# Substitutions in a minibinder against arginine decarboxylase

The target is arginine decarboxylase from the TACK group.

Target sequence: MRLVTVPKRAYIAAVSAEGETELNAFDNCLIKAGLPQVSLIKLTSILPPDIEITETPPEDLPLGANVPAIYDYVVSSESGEVISAAIAIGWTDKGPTLVAEYSGRGLNKRVAEERALLRLREMARARNSTILKYSLYSAEHRVEKCGCVLVIVAEIE

Starting binder: QNESLTEELGKKLDPEDQEVLDKYFKRMEEYRKKNPDGEASSVFFADSSDNSEEDQELFREFMELLDKYLDKNQ

Predicted starting complex, target first:
Amino acid sequence: MRLVTVPKRAYIAAVSAEGETELNAFDNCLIKAGLPQVSLIKLTSILPPDIEITETPPEDLPLGANVPAIYDYVVSSESGEVISAAIAIGWTDKGPTLVAEYSGRGLNKRVAEERALLRLREMARARNSTILKYSLYSAEHRVEKCGCVLVIVAEIE
Amino acid sequence: QNESLTEELGKKLDPEDQEVLDKYFKRMEEYRKKNPDGEASSVFFADSSDNSEEDQELFREFMELLDKYLDKNQ
């Protein structure tokens, strides 16, 4: 079967947006992240050991392209509520590159970051591996009407 | 709101370990000030041109502290 692939590069973003509905707020996060015209295929939490990360949004993706991505998001329609999400990527001494995400309502991005890093360490520990370096991305948003925070690692190559 | 991990760990850690935790998150906050993008931010601790050897060692100490936390919660 030819569905087994190994990516070389991934695009990472953390964004927030408002919308008329929670679904619209999520869609606006995708637009703001530079992924307005693709379908995401949700991945779990694993990347190849030598994956390269870019913050530059991919260009020239075909309309309706299927883009594998590790992502998490939180939505809320509670005016004044703070929502946050974080995503951590850890390169290890052996085995795959690990990804951990955390999101929630009623919490700031520091809490989301702490929880994501703890999850990342749990994943490395379960694999008897050491995190050599990490990248951490997060966003925090105070809801006005309907808000969303999205963190994403999208495989682009 | 959810209680921060810093507050939970502080209740379970001796003073030396609490100092490591405080230094780590203080340093992360300093990195955020370099990227004042309002609602969105990124932090990169091990691979920035601004990461000193001291910062890399602090990262390792923080990872070891997380290990202690996980061991105590078995």
């Amino acid at each position: 079967m030819r569905l087994v692939t190994v990516p070389k590069r991934a695009y990472i973003a953390a964004v927030s947006a408002e919308g008329e509905t929670e679904l619209n707020a999520f869609d606006n996060c995708l637009i703001k992240a530079g992924l307005p015209q693709v379908s995401l295929i949700k991945l779990t939490s694993i990347l190849p050991p030598d994956i390269e990360i870019t913050e530059t949004p991919p260009e020239d993706l075909p309309l309706g392209a299927n883009v594998p991505a590790i992502y998490d998001y939180v939505v809320s329609s509670e005016s004044g509520e703070v929502i946050s999400a974080a995503i951590a990527i850890g390169w290890t001494d052996k085995g795959p590159t690990l990804v951990a995400e955390y999101s929630g309502r009623g919490l700031n991005k520091r809490v989301a970051e702490e929880r994501a890093l703890l999850r990342l360490r749990e994943m490395a520990r379960a694999r008897n591996s050491t995190i050599l370096k990490y990248s951490l991305y997060s966003a925090e948003h105070r809801v006005e009407k309907c808000g969303c925070v999205l963190v994403i690692v999208a495989e682009i190559e | 709101q959810n209680e921060s991990l810093t507050e939970e760990l502080g209740k379970k850690l001796d003073p030396e370990d609490q100092e490591v935790l405080d230094k780590y998150f203080k340093r992360m906050e300093e990195y955020r000030k370099k990227n004042p993008d309002g609602e969105a931010s990124s932090v990169f601790f091990a691979d920035s041109s601004d990461n000193s050897e001291e910062d890399q060692e602090l990262f390792r100490e923080f990872m070891e502290l997380l290990d202690k936390y996980l061991d105590k919660n078995q």

Everything said here about structures and binding comes from computational prediction, not measurement.

## Step 1: F25W/N35R/A46V

In the binder, helical F25 rests on target R110 and E114, loop residue N35 has no steady partner, and strand residue A46 meets target K133. What do larger side chains do?

Prediction: The variant outperforms the start in silico and becomes the working design. W25 extends to target E113, L117 and L136 and hydrogen-bonds to E114, which phenylalanine's ring cannot do. R35 forms a salt bridge with target E55, and V46 packs on target Y134. Any of these could contribute.

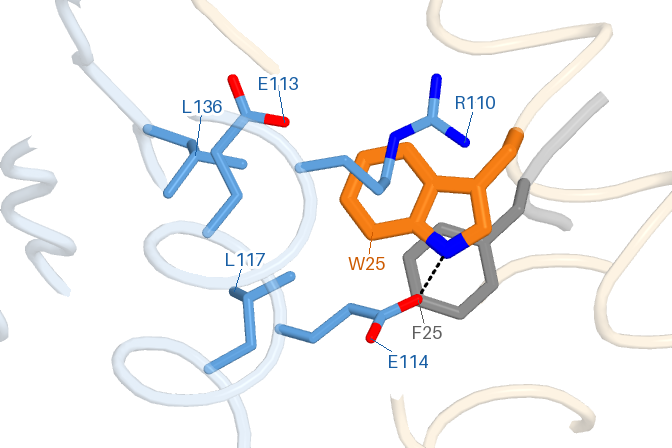
F25W beside target R110, E113, E114, L117 and L136, with the old side chain gray, the new one orange and target residues blue. In every panel, a dashed line is a polar contact in that particular model; some don't hold up in repeat predictions, and the text doesn't count them.

## Step 2: R32A/V43G/F44V

Binder R32 pairs with target E113 but sits near the like-charged K109. On the binder's strand, V43 contacts target Y137 and F44 contacts L136. How does trimming them play out?

Prediction: The design ranks worse. A32 loses the salt bridge, G43 only grazes the target, and V44 keeps the backbone hydrogen bond to L136 without the packing. The lost contacts probably outweigh any relief from repulsion.

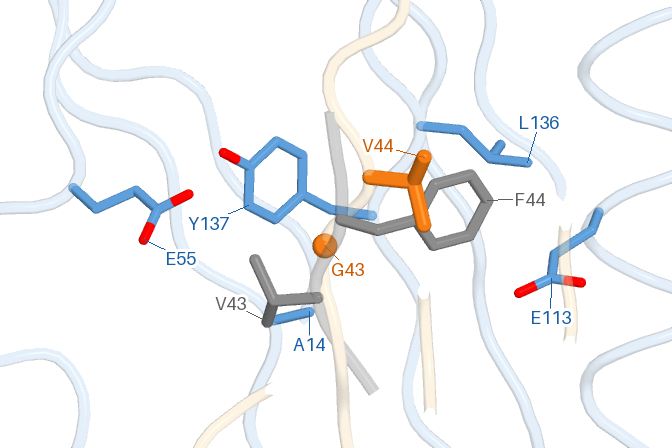
F44V and V43G with target residues including L136 and Y137.

## Step 3: E3A/Y24V/F59M

Binder E3 hydrogen-bonds to target R115 through backbone, Y24 packs on target L117 and hydrogen-bonds to Y134, and F59 brushes Y134. What follows from replacing them?

Prediction: Binding is expected to weaken. A3 keeps its bond and M59 settles against Y134, but V24, short and lacking a hydroxyl, loses both partners, the likeliest cost.

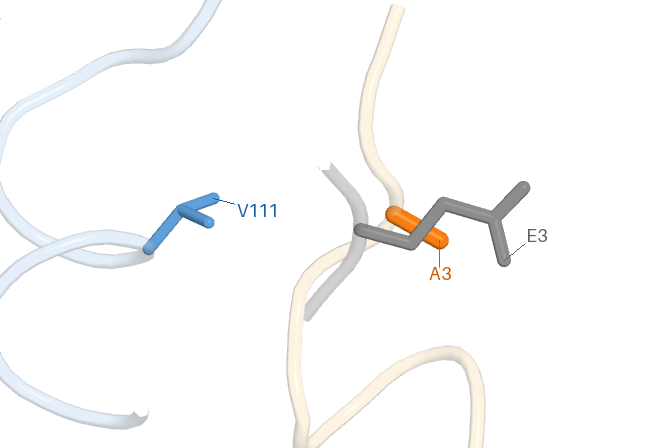
E3A near target V111.

## Step 4: E8M/F45N/L70F

Binder E8 forms a salt bridge with target R115, and F45 lies on target S135 and Y137. L70, in the binder's third helix, nestles among target L118, R121, E122 and R125. How does the interface respond?

Prediction: The modelled interface deteriorates. N45 hydrogen-bonds to Y137, but uncharged M8 cannot keep the salt bridge, and F70 merely skims R121. A rigid ring may fit this site poorly.

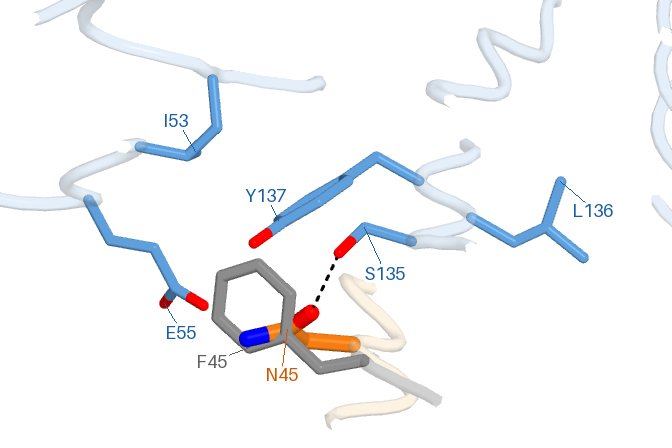
F45N with target residues including S135, L136 and Y137.

## Step 5: E8L/R35K/S42T

Binder E8 and R35 pair with target R115 and E55, respectively, while S42 lightly touches target K109, Y137 and S138. What happens when one charge is removed and the other kept?

Prediction: This variant underperforms in silico. Neither L8 nor K35 holds a steady contact, and T42 remains marginal. The lost salt bridges are a plausible cause; lysine keeps arginine's charge but has less reach.

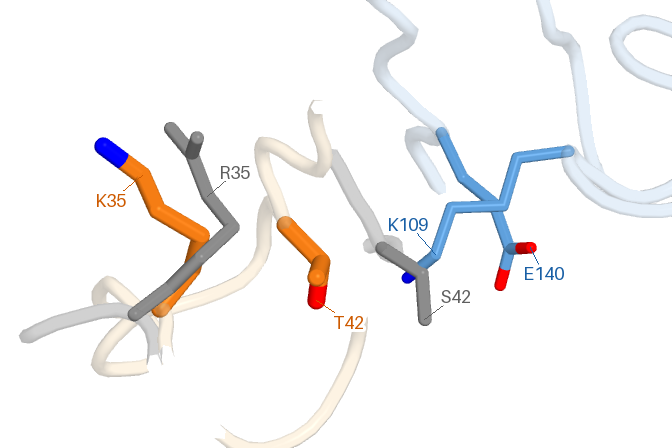
S42T and R35K with target K109 and E140, the old binder overlaid on the new pose.

## Step 6: S42F/M63I/L70I

Binder S42 has only glancing contacts, M63 rests on target I131 and Y134, and L70 sits against target L118, R121, E122 and R125. Does this hydrophobic set shift the ranking?

Prediction: It ranks about the same, and the working design stays. F42 finds target Y137, and I63 moves to R121. I70 keeps leucine's partners, suggesting that a similarly sized aliphatic side chain fits.

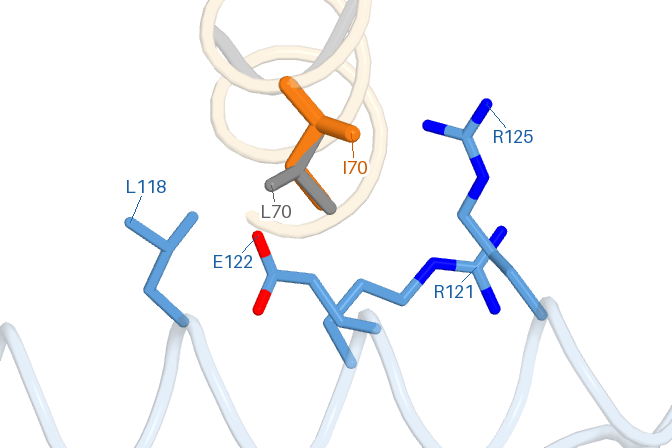
L70I among target L118, R121, E122 and R125.

## Step 7: D37Y/F44V/F45T

Binder loop residue D37 has no steady partner. F44 packs on target L136 and shares a backbone hydrogen bond with it, while F45 covers target S135 and Y137. What comes of adding a ring to the loop and taking two off the strand?

Prediction: The variant is predicted to bind more tightly and becomes the working design. Y37 packs on target E55 and Y137 and hydrogen-bonds to the backbone of target A14. V44 retains both interactions with L136, and T45 hydrogen-bonds to S135 and meets target K133.

Binder S48 also gains backbone pairing with target L132. Valine and threonine favor strands, which may help, though no substitution is isolated. F44V also appears in step 2, so its company seems to matter.

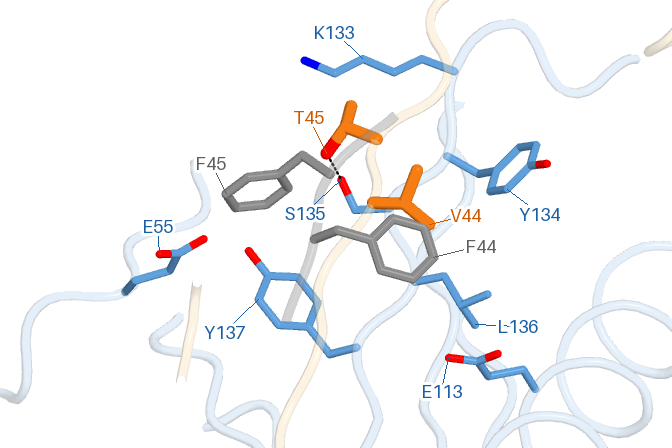
F45T and F44V with target residues including K133, S135, L136 and Y137.

## Step 8: W25Y/A40Q/D47Y

Binder W25 spans target R110, E113, E114 and L117. A40 pairs with the backbone of target E140, and D47 leans on target K133. How do these replacements compare?

Prediction: They rank worse. Q40 and Y47 preserve the old contacts. Y25 still hydrogen-bonds to E114 but loses E113 and L117, and binder Y24 also leaves L117. Thinner coverage of the target helix may contribute.

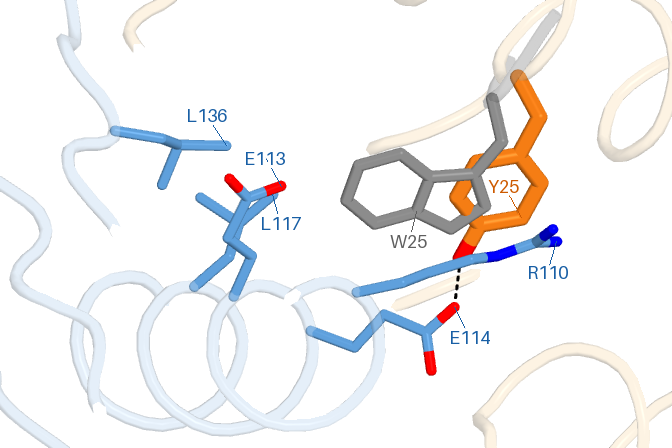
W25Y beside target R110, E113, E114, L117 and L136.

## Step 9: L5A/W25K/D67Y

Binder L5 and W25 both pack on target E114, while D67 forms salt bridges with target R121 and R125. What is the effect of changing all three?

Prediction: The modelled interface deteriorates sharply. A5 keeps only a backbone hydrogen bond, and K25 has no steady contact. Y67 packs on and hydrogen-bonds to R125 but cannot offset the arginines' charge. With losses on all three binder helices, the cause may be shared.

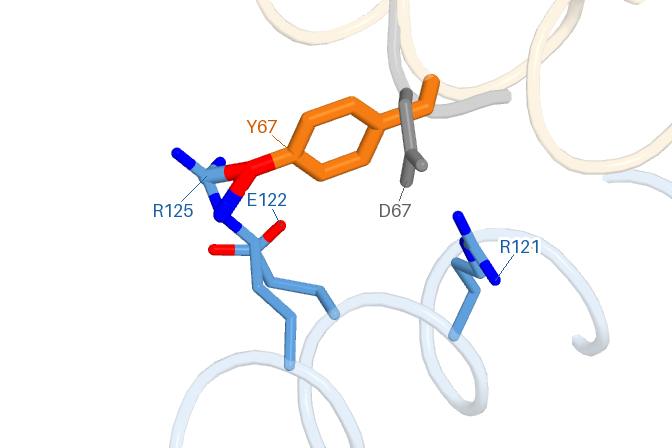
D67Y facing target R121, E122 and R125.

## Step 10: T45K/D47A/L66F

Binder T45 hydrogen-bonds to target S135 and, like D47, touches target K133. L66 lies against target L118 and R121. Where does this set land?

Prediction: It lands far below the working design in silico. K45 and A47 hardly reach the target, and F66 keeps only L118. Adding positive charge and removing negative charge near K133 may unsettle the strand.

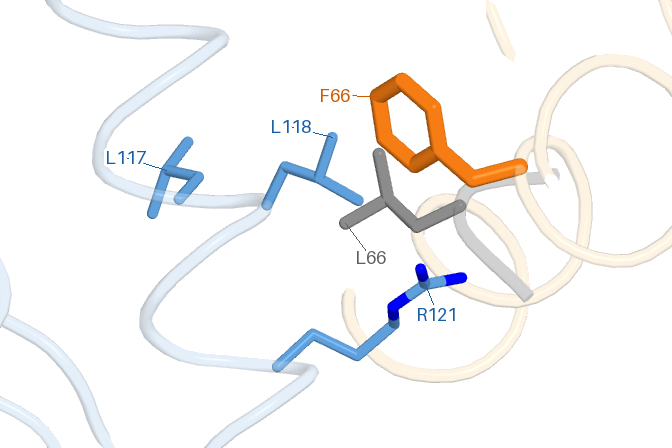
L66F beside target L117, L118 and R121.

## Step 11: Q1E/N2I/L70Y

Binder Q1 and N2 only brush the target around L107, whereas L70 is surrounded by target L118, R121, E122 and R125. What changes?

Prediction: Much weaker binding is predicted. E1 has no steady partner, I2 packs on L107, and Y70 retains only L118. Binder D67 loses a hydrogen bond to R125, as in step 4. Again, a ring at position 70 seems a poor fit.

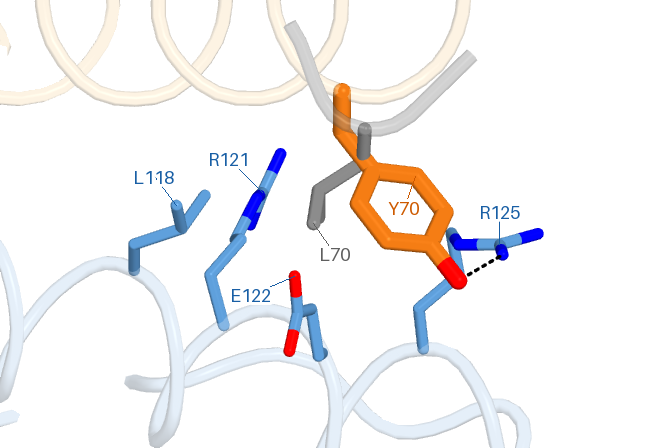
L70Y with target L118, R121, E122 and R125.

## Step 12: Q1V/W25D/Y37R

Binder Q1 grazes target L107, W25 covers the target helix around E114, and Y37 contacts target A14, E55 and Y137. What happens when both rings give way to charges?

Prediction: The ranking is essentially unchanged, and the working design is kept. V1 has no steady contact, D25 sits near the like-charged E114, and R37 forms a salt bridge with E55. That bridge may compensate, but the contacts do not fully explain the result. It cautions against blaming steps 8 and 9 on losing tryptophan alone.

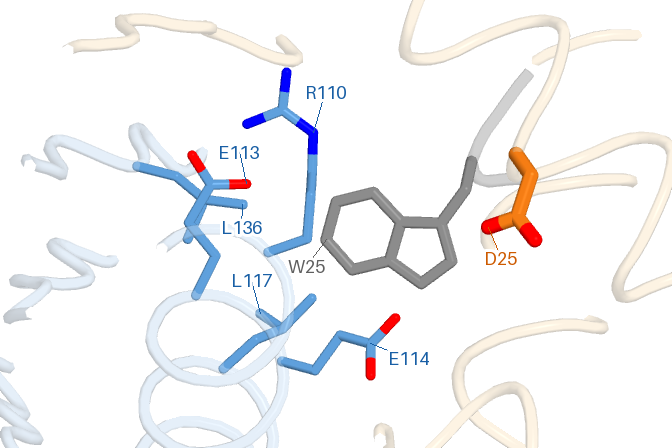
W25D beside target R110, E113, E114, L117 and L136.

## Step 13: L5F/Y37H/S42Q

Binder L5 rests on target E114, and Y37 reaches target A14, E55 and Y137. S42 now hydrogen-bonds to target K109 and the backbone of S138. How does this combination fare?

Prediction: It underperforms in silico. F5 adds target L118, but H37 has no steady partner and Q42 loses serine's hydrogen bonds. Binder A40 also loses its backbone pairing with target E140, so this end of the strand may be loosening.

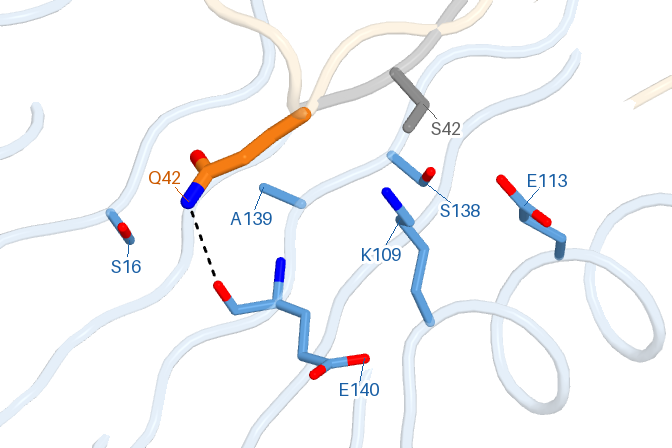
S42Q with target residues including K109, S138 and E140.

## Step 14: L5E/D67E/D71T

Binder L5 packs on and hydrogen-bonds to target E114. D67 pairs with target R121 and R125, and D71 with R125. Does it matter where the acidic side chains sit?

Prediction: This arrangement ranks worse. E67 preserves its salt bridges, but T71 loses R125. E5 leaves E114 for target L107, perhaps through repulsion. Positions 5 and 71 are the likelier causes.

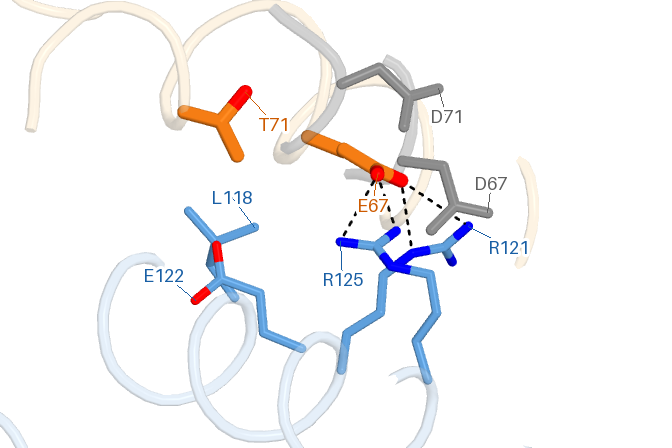
D67E and D71T facing target L118, R121, E122 and R125.

## Step 15: A40E/D47E/D67K

Binder A40 meets target E140 through backbone alone, D47 touches target K133, and D67 pairs with target R121 and R125. What is the balance of these substitutions?

Prediction: Binding is expected to be far weaker. E40 gains hydrogen bonds to target S16 and H141, and E47 forms a salt bridge with K133, though binder S48 loses target L132. K67 replaces salt bridges with a positive charge beside R121, probably the main cost.

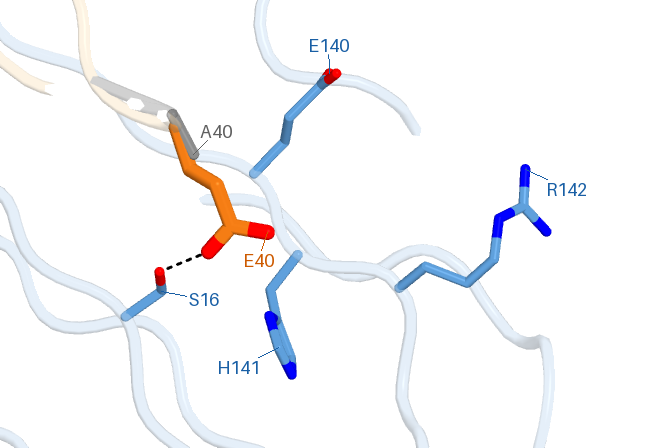
A40E beside target S16, E140, H141 and R142.

## Step 16: N2S/L9Q/A40E

Binder N2 skims the target near L107, L9 has no steady partner, and A40 pairs with the backbone of target E140. What does glutamate at position 40 do in this company?

Prediction: The modelled interface improves, and these substitutions are kept. S2 and Q9 make no steady contacts. E40 retains the backbone pairing, and its carboxylate can accept hydrogen bonds from target S16 and H141. These new bonds make it the likeliest contributor, although it is not tested alone.

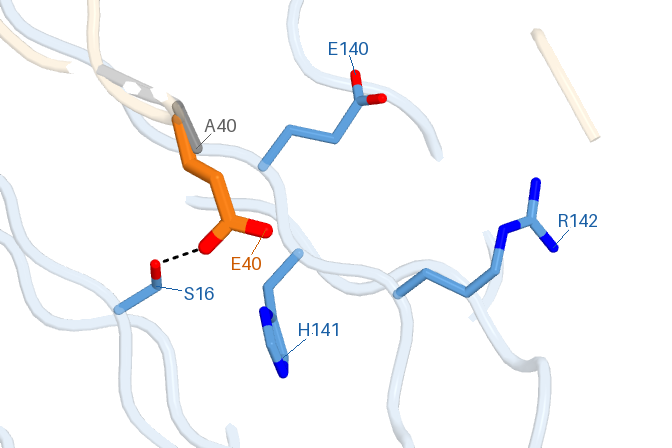
A40E with target S16, E140, H141 and R142.

## What the target wants from a binder

The best design combines steps 1, 7 and 16. It ranks far better than the start, with a confidently predicted interface.

Final binder: QSESLTEEQGKKLDPEDQEVLDKYWKRMEEYRKKRPYGEESSVVTVDSSDNSEEDQELFREFMELLDKYLDKNQ

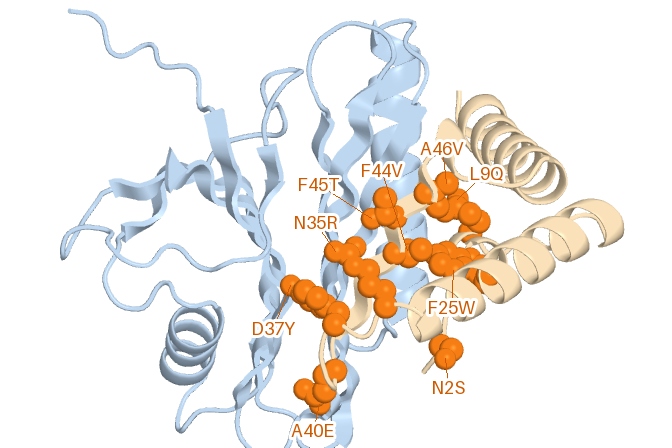
The final complex, with the target pale blue, the binder pale orange and side chains that differ from the start as orange spheres.

The predictions favor a binder strand paired along the target from L132 to E140, with S42 at target K109 and β-branched residues at binder positions 43 to 46. In the preceding loop, they favor R35 toward target E55, tyrosine or perhaps arginine at 37, and E40 toward target S16 and H141.

Against the target helix, they favor binder Y24 on target L117 and aliphatic side chains at binder 66 and 70 around target L118. W25 gives broad coverage but appears replaceable in some combinations. Acidic residues are favored at binder 8, facing target R115, and at 67 and 71, facing target R121 and R125.

Because substitutions come in groups, these preferences are inferences. The clearest things to avoid in the models are an aromatic ring at binder 70, a neutral or positive residue at 67, and removal of the charge at 8.